Shaping a minibinder against D-lactate dehydrogenase

The surface this binder covers, on a eukaryotic D-lactate dehydrogenase (cytochrome), is made of strands and neighbouring loops. It offers aliphatic side chains, tyrosine rings, exposed backbone and a scattering of charges. The binder is a helical protein of 71 residues.

Target sequence: MNRILRVSIEDLDATVEAGLGYLDLNEALRDQGVHFPLDPGPGASIGGMCACRCSGSTAVKYGTMRDSVLSVTAVLADGTVLKTGSRARKSAAGYDLTRLLIGSEGTLGIVTEVTLRLRRKPKRSAAIRVCFPSVREASAAASATLQAGVEVGRCELMDDHMVRIMNEMNGLRDTEATTLLYEVVGISDVDVEGQMSLVEQVARKHGGYGILHSKDEANAVDMWRARKEALWAAQSAYPDREVMITDVCVPLSKLPDLIGQSKDKIRASSLPSPLVAHAGDGNFHAFIIFRPDRPEEVEEAKCLSAFMVKSALALDGTCTGEHGIGVGKIKYLEKEFGTGALQTMAAIKRALDPYNLLNPGKVLPQSLVPAQEYFR

Starting binder: QRFGFKRGSEFFQLFNPMLLKESKDILSDEDRERMLSMNPNEIFDFLAEIYERNGRDLDGLYREFEDEYMR

Folding the sequences together gives this model.
């Protein structure tokens, strides 16, 4: 279940089997001037990306998996095989079964084939690295950059602790400060240079300093590699410990409050917790580092995670930006959606899967979709 | 235990719905009521027993499933 079934450069789409990795898809496309731009992390399959409605560093430009899928083929709990749509770029016909299945985490159906939207690679791009005094100022600068109308391809934040870890693990000498990494895209060198000038102006207004450009592709690749390896670096810096990865998202204007409060809470904690963010989307992650054989550290890690989720919900945000509900976040659903929406989701699950065959106990509370105690 | 080792795989998650689809016509109302209290492994065992007890070829159905999804 890992084949490319069709590619159309002319229509900017492809049909693939759900087991195909997104990296393998892009390898097959590498010389065609098109790509599938979502990059959630190595080893991700297209089907898994659909199930979790995931995203990556390019979501500021391209959105999430829901924005890159035209249609799916899925198997429902009763064995019905359905195709949710055509190759059309838009349709106003009926209920949107594609978006219903994307993000269902395997509870409503199993995606077997996906028709993906492909994108043209940008004609020009440049990378900018900027240091900031705090996560608040960096995230405010990210919002202001988008408000200024810059064509941002990526906008990624690392806090000072994450930069220190990257320096230690990769032998780097970057300034140990909150860092914002921008990718600017355009149709010409003049366009990109004009947009870079605007990024610098906005960044300096928000306290940005130590501005570094990369105009050639090799230097840009090096800048982004560090961000891509952040989780691995955190794990490597603390080899005898575990990492609890948080995932919350808020309206873009609320990210400075959310990430700032979270950083303050982390500073008061004994647990090392470097931060990274998709600052262009209002989504951030803490890598909470703890010893699993220490009950007090496990409890503190859970408290930090719960604080970040409750803070995001209080700012009209979401308990999960890109990782999904699974089992661990079911307890936040009623607070995020309210009872009516939650009961509606449960009614859909019961109608499509009356025997609770598909991923029982996930996404929805057992009070609404009872699961027999099955497997530990 | 039929297919025991395979039951933990994502591949098996596709087969259980197919067996349910192909067993619908031989399930009694009592069978359907009992299934509401079973987990997916119990449902598979139950459906497999009913399927074969009614003279149907479970191994044949599995081969059709493999041909469709294992490539």
């Amino acid at each position: 279940m890992n084949r490319i079934l069709r590619v159309s450069i002319e229509d900017l789409d492809a049909t693939v089997e759900a087991g195909l990795g997104y990296l393998d898809l892009n390898e097959a496309l590498r010389d065609q001037g098109v790509h599938f731009p979502l990059d959630p992390g190595p080893g991700a399959s297209i089907g898994g990306m659909c199930a979790c409605r995931c995203s990556g560093s390019t979501a500021v430009k391209y959105g999430t998996m829901r924005d890159s899928v035209l249609s799916v083929t899925a198997v429902l709990a009763d064995g019905t095989v359905l195709k949710t749509g055509s190759r059309a770029r838009k349709s106003a016909a009926g209920y949107d079964l594609t978006r219903l299945l994307i993000g269902s985490e395997g509870t409503l159906g199993i995606v077997t084939e996906v028709t993906l939207r492909l994108r043209r690679k940008p004609k020009r791009s440049a990378a900018i690295r900027v240091c900031f005094p705090s996560v608040r100022e960096a995230s405010a600068a990210a919002s202001a950059t988008l408000q200024a109308g810059v064509e941002v391809g990526r906008c990624e934040l690392m806090d000072d602790h994450m930069v220190r870890i990257m320096n230690e693990m990769n032998g780097l000498r970057d300034t140990e400060a909150t860092t914002l990494l921008y990718e600017v895209v355009g149709i010409s060198d003049v366009d990109v240079e004009g947009q870079m000038s605007l990024v610098e102006q906005v960044a300096r207004k928000h306290g940005g300093y130590g501005i570094l450009h990369s105009k050639d592709e090799a230097n840009a690749v090096d800048m982004w590699r560090a961000r891509k390896e952040a989780l691995w670096a955190a794990q490597s810096a603390y080899p005898d410990r575990e990492v609890m990865i948080t995932d919350v998202c808020v309206p873009l204007s609320k990210l400075p409050d959310l990430i700032g409060q979270s950083k303050d809470k982390i500073r008061a904690s004994s647990l090392p917790s470097p931060l990274v963010a998709h600052a262009g989307d209002g989504n951030f992650h803490a890598f909470i580092i703890f010893r699993p054989d220490r009950p007090e550290e496990v409890e503190e890690a859970k408290c930090l995670s719960a604080f970040m989720v409750k803070s995001a919900l209080a700012l009209d945000g979401t308990c999960t930006g890109e990782h999904g509900i699974g089992v661990g976040k079911i307890k936040y659903l009623e607070k995020e959606f309210g009872t009516g929406a939650l009961q509606t989701m449960a009614a859909i699950k019961r109608a499509l899967d009356p025997y609770n065959l598909l991923n029982p106990g996930k996404v929805l509370p057992q009070s609404l979709v009872p699961a027999q105690e099955y497997f530990r | 235990q039929r297919f025991g080792f395979k039951r933990g795989s994502e591949f098996f998650q596709l087969f259980n719905p197919m067996l349910l689809k192909e067993s619908k016509d031989i399930l009694s109302d009592e069978d359907r009521e009992r299934m509401l209290s079973m987990n997916p492994n119990e449902i598979f065992d139950f459906l497999a027993e009913i399927y074969e007890r009614n003279g149907r070829d479970l191994d044949g159905l599995y081969r059709e499933f493999e041909d469709e999804y294992m490539r």

All structures and binding effects here are computed, not measured. Each candidate is built on and compared with the template, the best design so far. At the start, the binder's first helix lies against the strands and nearby loops, its second and third meet the target loop bearing Tyr355 and Leu357, and its fourth reaches target Met1.

Does Lys21His/Pro40Ser/Tyr69His sacrifice binding strength?

Result: Yes, predicted strength is sacrificed, and the starting design remains the template. There, binder Lys21 rests against target Gly79, binder Pro40 in the third helix fits against target Leu357, Pro360 and Tyr374, and binder Tyr69 covers target Met1 and Thr112. The candidate cannot be placed reliably, so its contacts are unknown. Losing nonpolar surface in several places may be the cause.

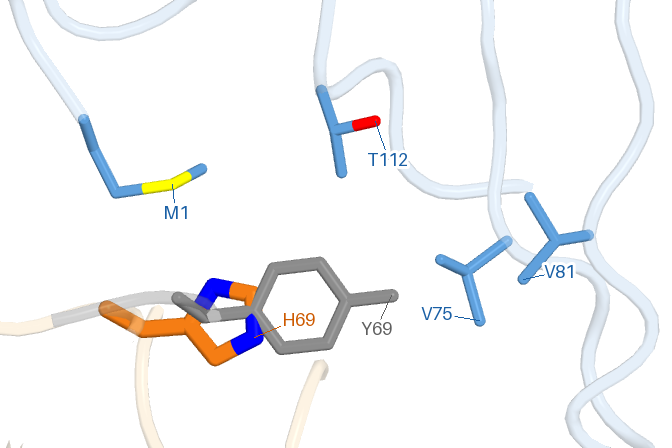
Binder Tyr69His beside target Met1, Val75, Val81 and Thr112, with the old side chain gray, the new one orange and target residues blue. Dashes in these pictures mark polar contacts in a single prediction; only those that persist from model to model count as bonds in the text.

Will Pro17Ala/Leu20Phe/Ser37Ala let the binder engage the target more strongly?

Result: Yes, more strongly in the prediction, and this becomes the template. In the first helix, Ala17 keeps proline's contact with target Ala77, while Phe20 reaches target Asp78 as well as the Tyr355 that leucine touched. In the second helix, Ser37 only grazed target Gln372, whereas the Ala37 backbone hydrogen-bonds to target Arg376. Binder Gln13 also gains contacts with target Leu358 and the Asn359 backbone. A broader ring and a more regular helix without proline could both contribute.

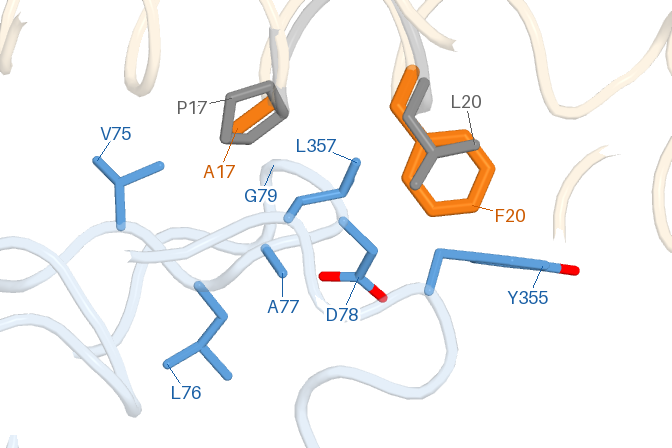
Binder Pro17Ala/Leu20Phe near target Ala77, Asp78, Tyr355 and Leu357.

Suppose we introduce Gln13Tyr/Asn16Ile/Ala37Gln: what happens to binding?

Result: Predicted binding decreases, so the template stands. Tyr13 and Ile16, both in the first helix, lean on target Leu357, which Asn16 only brushed. But Gln13's hydrogen bonds to target Asn359 disappear, as does position 37's bond to target Arg376. Extra nonpolar contact seems a poor substitute for a well-placed glutamine amide, though no change is tested alone.

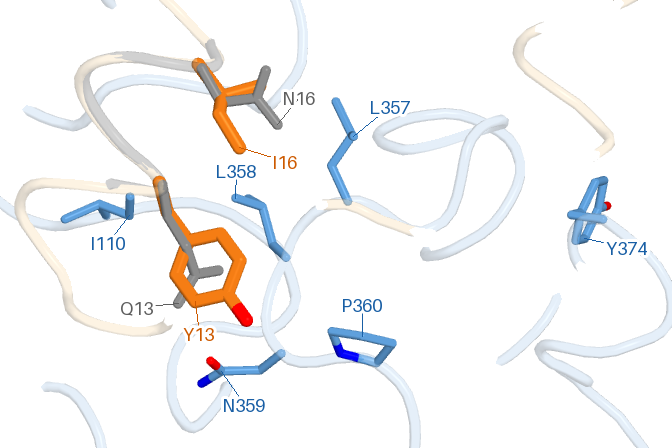
Binder Gln13Tyr/Asn16Ile near target Ile110, Leu357, Leu358 and Asn359.

Weaker or stronger: the binder with Phe12Ile/Asn41Asp/Glu42Ala?

Result: Much weaker, as computed, and the changes are dropped. In the third helix, Asp41 loses asparagine's contact with target Tyr374, and Ala42 cannot keep glutamate's salt bridge to target Arg376. The binder also shifts on the target. Binder position 12 has no lasting target contact either way, so any effect there may come through the binder's own fold.

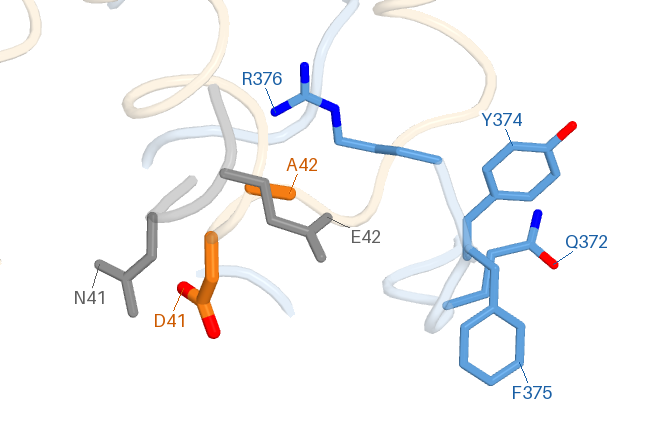
Binder Asn41Asp/Glu42Ala beside target Gln372, Tyr374, Phe375 and Arg376.

So if we introduce Gln13Met/Asn39His, does binding go down?

Result: Yes, modelled binding drops, and we keep the template. Binder Met13 still touches target Leu358 but lacks the amide that bonded to target Asn359. In a binder loop, Asn39 lay along target Gln372, Glu373 and Tyr374, bonding to the Glu373 backbone, while His39 finds no stable partner. Binder Pro40 also slips off target Leu357. Replacing Gln13 again accompanies a decline, suggesting that its amide matters.

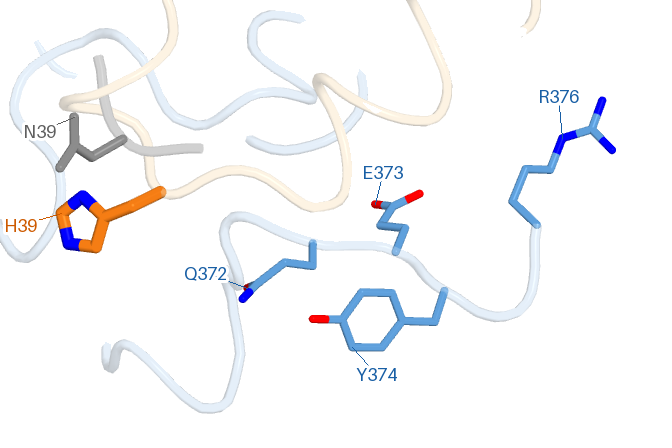
Binder Asn39His beside target Gln372, Glu373, Tyr374 and Arg376.

Judge the Met35Trp/Asn39Asp/Arg71Gln candidate: does binding to the target drop?

Result: Yes, it is predicted to drop sharply, and the candidate is set aside. In the template, binder Met35 touches target Tyr355, binder Asn39 lies along the target's tail, and binder Arg71 pairs backbones with target Met1. No dependable arrangement emerges for the candidate. A rigid tryptophan may not fit where flexible methionine does, but there are no new contacts to confirm this.

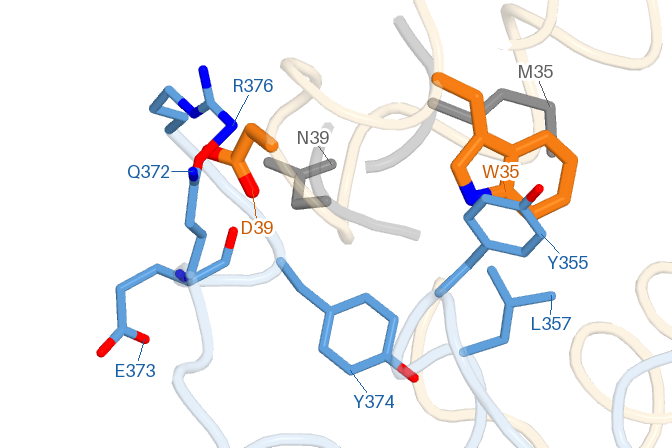
Binder Met35Trp/Asn39Asp laid onto the template's pose, near target Tyr355, Leu357, Gln372, Glu373 and Tyr374.

Does Leu14Lys/Lys21Gln/Met35Glu sacrifice binding strength?

Result: Yes, a great deal of predicted strength is lost, and the template is unchanged. Binder Leu14 had sat on target Val75 and Ile110 in the strands, with binder Lys21 on target Gly79 and binder Met35 on target Tyr355. The candidate's position is too uncertain to read. Burying a charge without a partner is costly, so lysine and glutamate plausibly suit these nonpolar sites poorly.

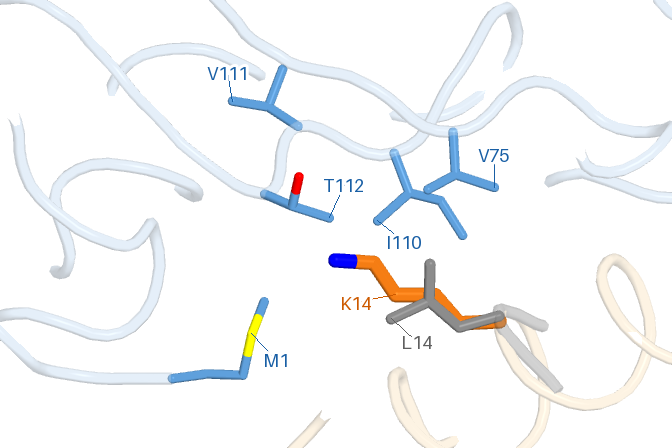
Binder Leu14Lys laid onto the template's pose, near target Met1, Val75, Ile110 and Thr112.

Will Phe12Tyr/Ala37Thr/Arg71His let the binder engage the target more strongly?

Result: No, about as strongly by prediction, so nothing is carried forward. Binder position 12 stays aromatic and still has no regular target partner. Binder Thr37 trades the backbone bond to target Arg376 for a glancing touch on target Gln372. At the binder's end, His71 loses the bond to target Met1 but replaces a like-charge encounter with target Arg3 with a backbone hydrogen bond. These effects may cancel, or each be small.

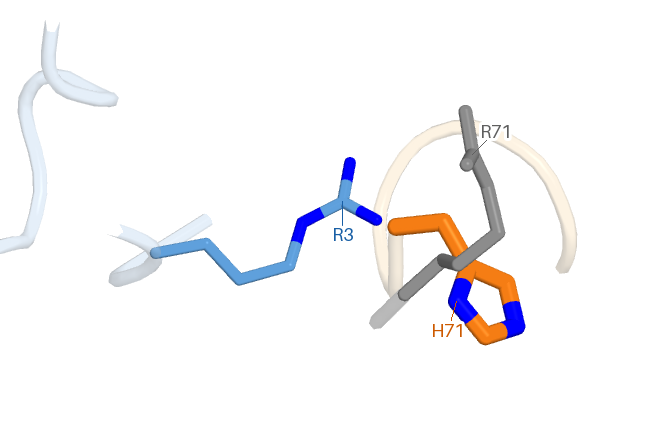
Binder Arg71His beside target Arg3.

Suppose we introduce Leu36Tyr/Asn39Thr: what happens to binding?

Result: Predicted binding increases, and both changes enter the template. In the second helix, Leu36 touched only target Tyr355, whereas Tyr36 spans target Pro354 too. The backbone of binder Arg32 gains a hydrogen bond to target Tyr355. Binder Thr39 gives up asparagine's contacts along the target's tail, so those appear dispensable. Aromatic rings stack well on proline, making Tyr36 a plausible, though unproven, source of the gain.

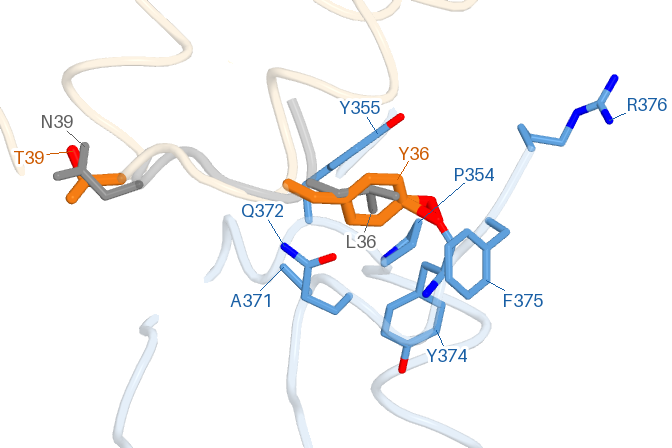
Binder Leu36Tyr/Asn39Thr near target Pro354, Tyr355, Gln372 and Tyr374.

Weaker or stronger: the binder with Arg32Met/Pro40Leu/Arg71Met?

Result: Far weaker in the prediction, and the template stays. Binder Met32 keeps the backbone bond to target Tyr355, binder Leu40 touches target Leu357 as proline did, and binder Met71 removes the positive charge near target Arg3. The contacts do not explain the loss. Perhaps proline sets the start of the third helix in a way leucine cannot.

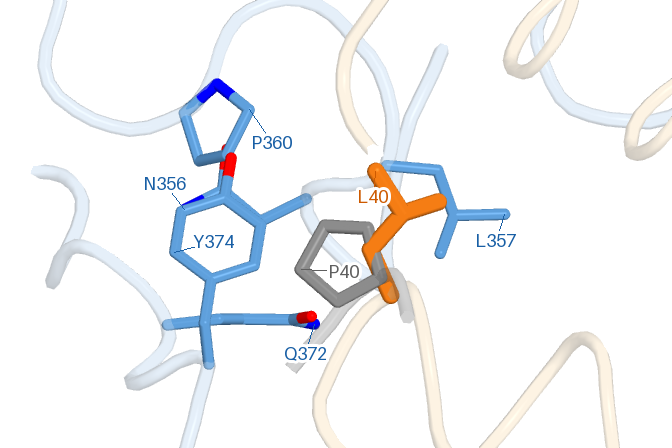
Binder Pro40Leu near target Asn356, Leu357, Pro360 and Tyr374.

So if we introduce Ala17Val/Tyr36Phe/Arg71Leu, does binding go down?

Result: No, computed binding holds steady, and the template is retained. Binder Val17 meets target Ala77 as alanine did, and binder Leu71 has no settled contact. Binder Phe36 still covers target Pro354 and Tyr355 and adds a backbone bond to target Gln372, suggesting that the ring matters more than the hydroxyl. Binder Lys24 swaps its salt bridge with target Asp78 for a bond to that residue's backbone.

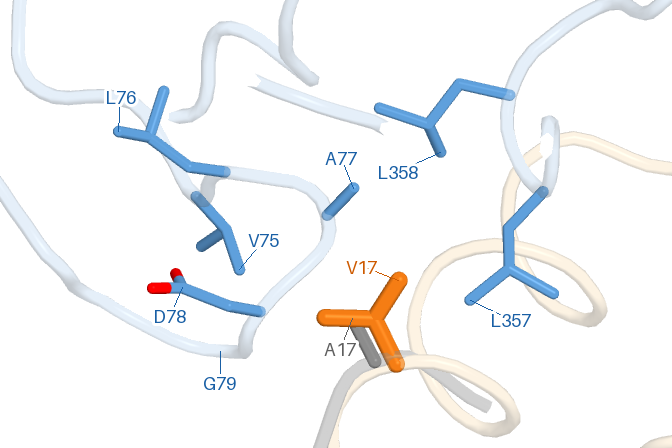
Binder Ala17Val near target Val75, Ala77, Gly79 and Leu357.

Judge the Glu10Ile/Lys21Arg/Ile43Thr candidate: does binding to the target drop?

Result: No, predicted binding climbs, and this is the new template. Where binder Lys21 simply rested on target Gly79, Arg21 adds hydrogen bonds to the backbones of target Gly79 and Asp78, the latter through its own backbone. The other changes reduce contact: binder Ile10 only skims target Ile110, and binder Thr43 keeps target Leu357 but leaves Tyr355. Meanwhile binder Leu14 gains target Met1 and binder Phe20 gains target Leu357, although binder Gln13 loses its bond to the target Asn359 backbone. The first helix may be better seated overall.

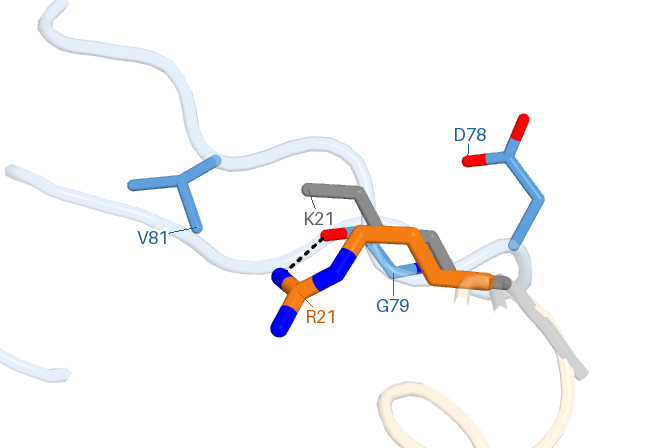
Binder Lys21Arg beside target Asp78, Gly79 and Val81.

Does Gln13Glu/Ala17Val/Lys24Met sacrifice binding strength?

Result: Yes, predicted strength falls steeply, and the changes are discarded. Binder Glu13 resembles glutamine in shape, but its charged side chain cannot donate a hydrogen bond, and the link to target Asn359 goes. Binder Met24 touches target Asp78 without lysine's salt bridge. Binder Val17 exchanges a backbone bond with target Gly79 for contact with target Ala77, and the bonds to target Arg376 are lost as well. Valine was tolerated earlier, so the two charge changes are likelier causes.

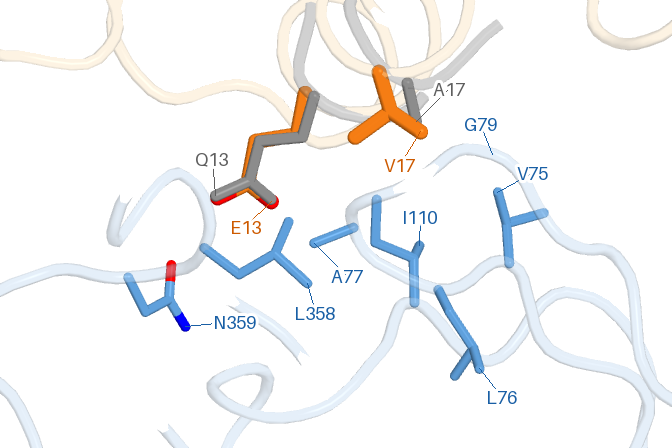
Binder Gln13Glu/Ala17Val near target Ala77, Gly79, Ile110, Leu358 and Asn359.

Will Leu14Ala/Phe20Leu let the binder engage the target more strongly?

Result: No, it is expected to engage far less strongly, and the template holds. Binder Leu14 had covered target Met1, Val75 and Ile110, and binder Phe20 had bridged target Asp78, Tyr355 and Leu357. With both made smaller, no trustworthy bound arrangement appears. The starting design did dock with Leu20, which hints that trimming Leu14 is the more damaging change.

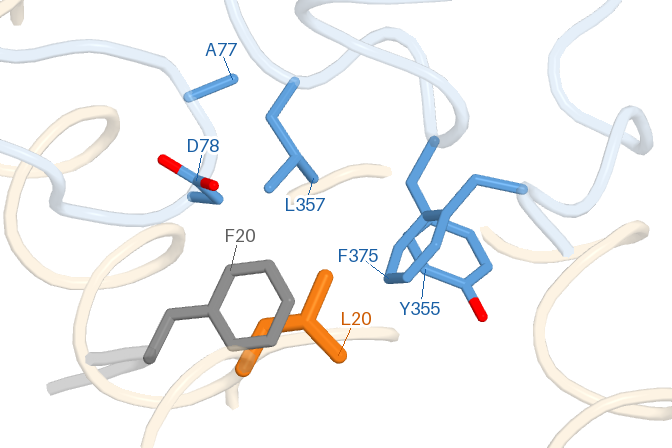
Binder Phe20Leu near target Ala77, Asp78, Tyr355 and Leu357.

The best design overall carries Glu10Ile/Pro17Ala/Leu20Phe/Lys21Arg/Leu36Tyr/Ser37Ala/Asn39Thr/Ile43Thr. It is predicted to bind far better than the start, with a confidently modelled interface.

Final binder: QRFGFKRGSIFFQLFNAMLFRESKDILSDEDRERMYAMTPNETFDFLAEIYERNGRDLDGLYREFEDEYMR

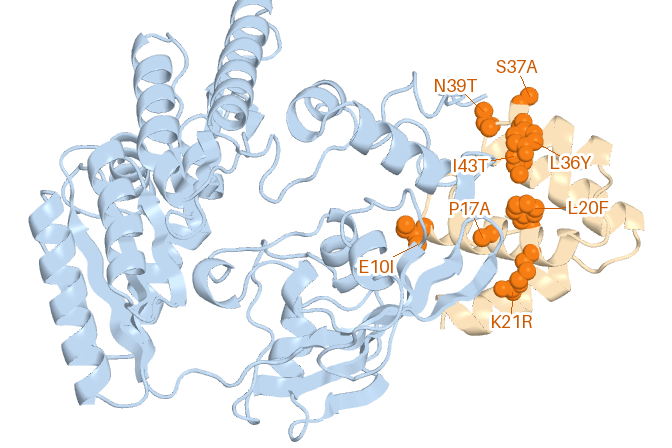
The whole final complex, with the target pale blue, the binder pale orange and side chains that differ from the start as orange spheres.

What, then, does this target want? Since the changes come in groups, each preference is an inference. Along the binder's first helix, the predictions favor glutamine at 13 for target Asn359, a substantial nonpolar residue at 14 for target Met1, Val75 and Ile110, a small residue at 17, and an aromatic ring at 20 between target Asp78, Tyr355 and Leu357. They also favor arginine at 21 and lysine at 24, facing target Gly79 and Asp78.

Further along the binder, they favor methionine at 35 on target Tyr355, an aromatic ring at 36 over target Pro354 and Tyr355, proline at 40 against target Leu357, glutamate at 42 for target Arg376, and tyrosine at 69 on target Met1 and Thr112. They disfavor designs that put charge on the nonpolar contacts at binder positions 14 and 35, shrink Leu14, replace Gln13 or Pro40, or remove the charges of Lys24 and Glu42.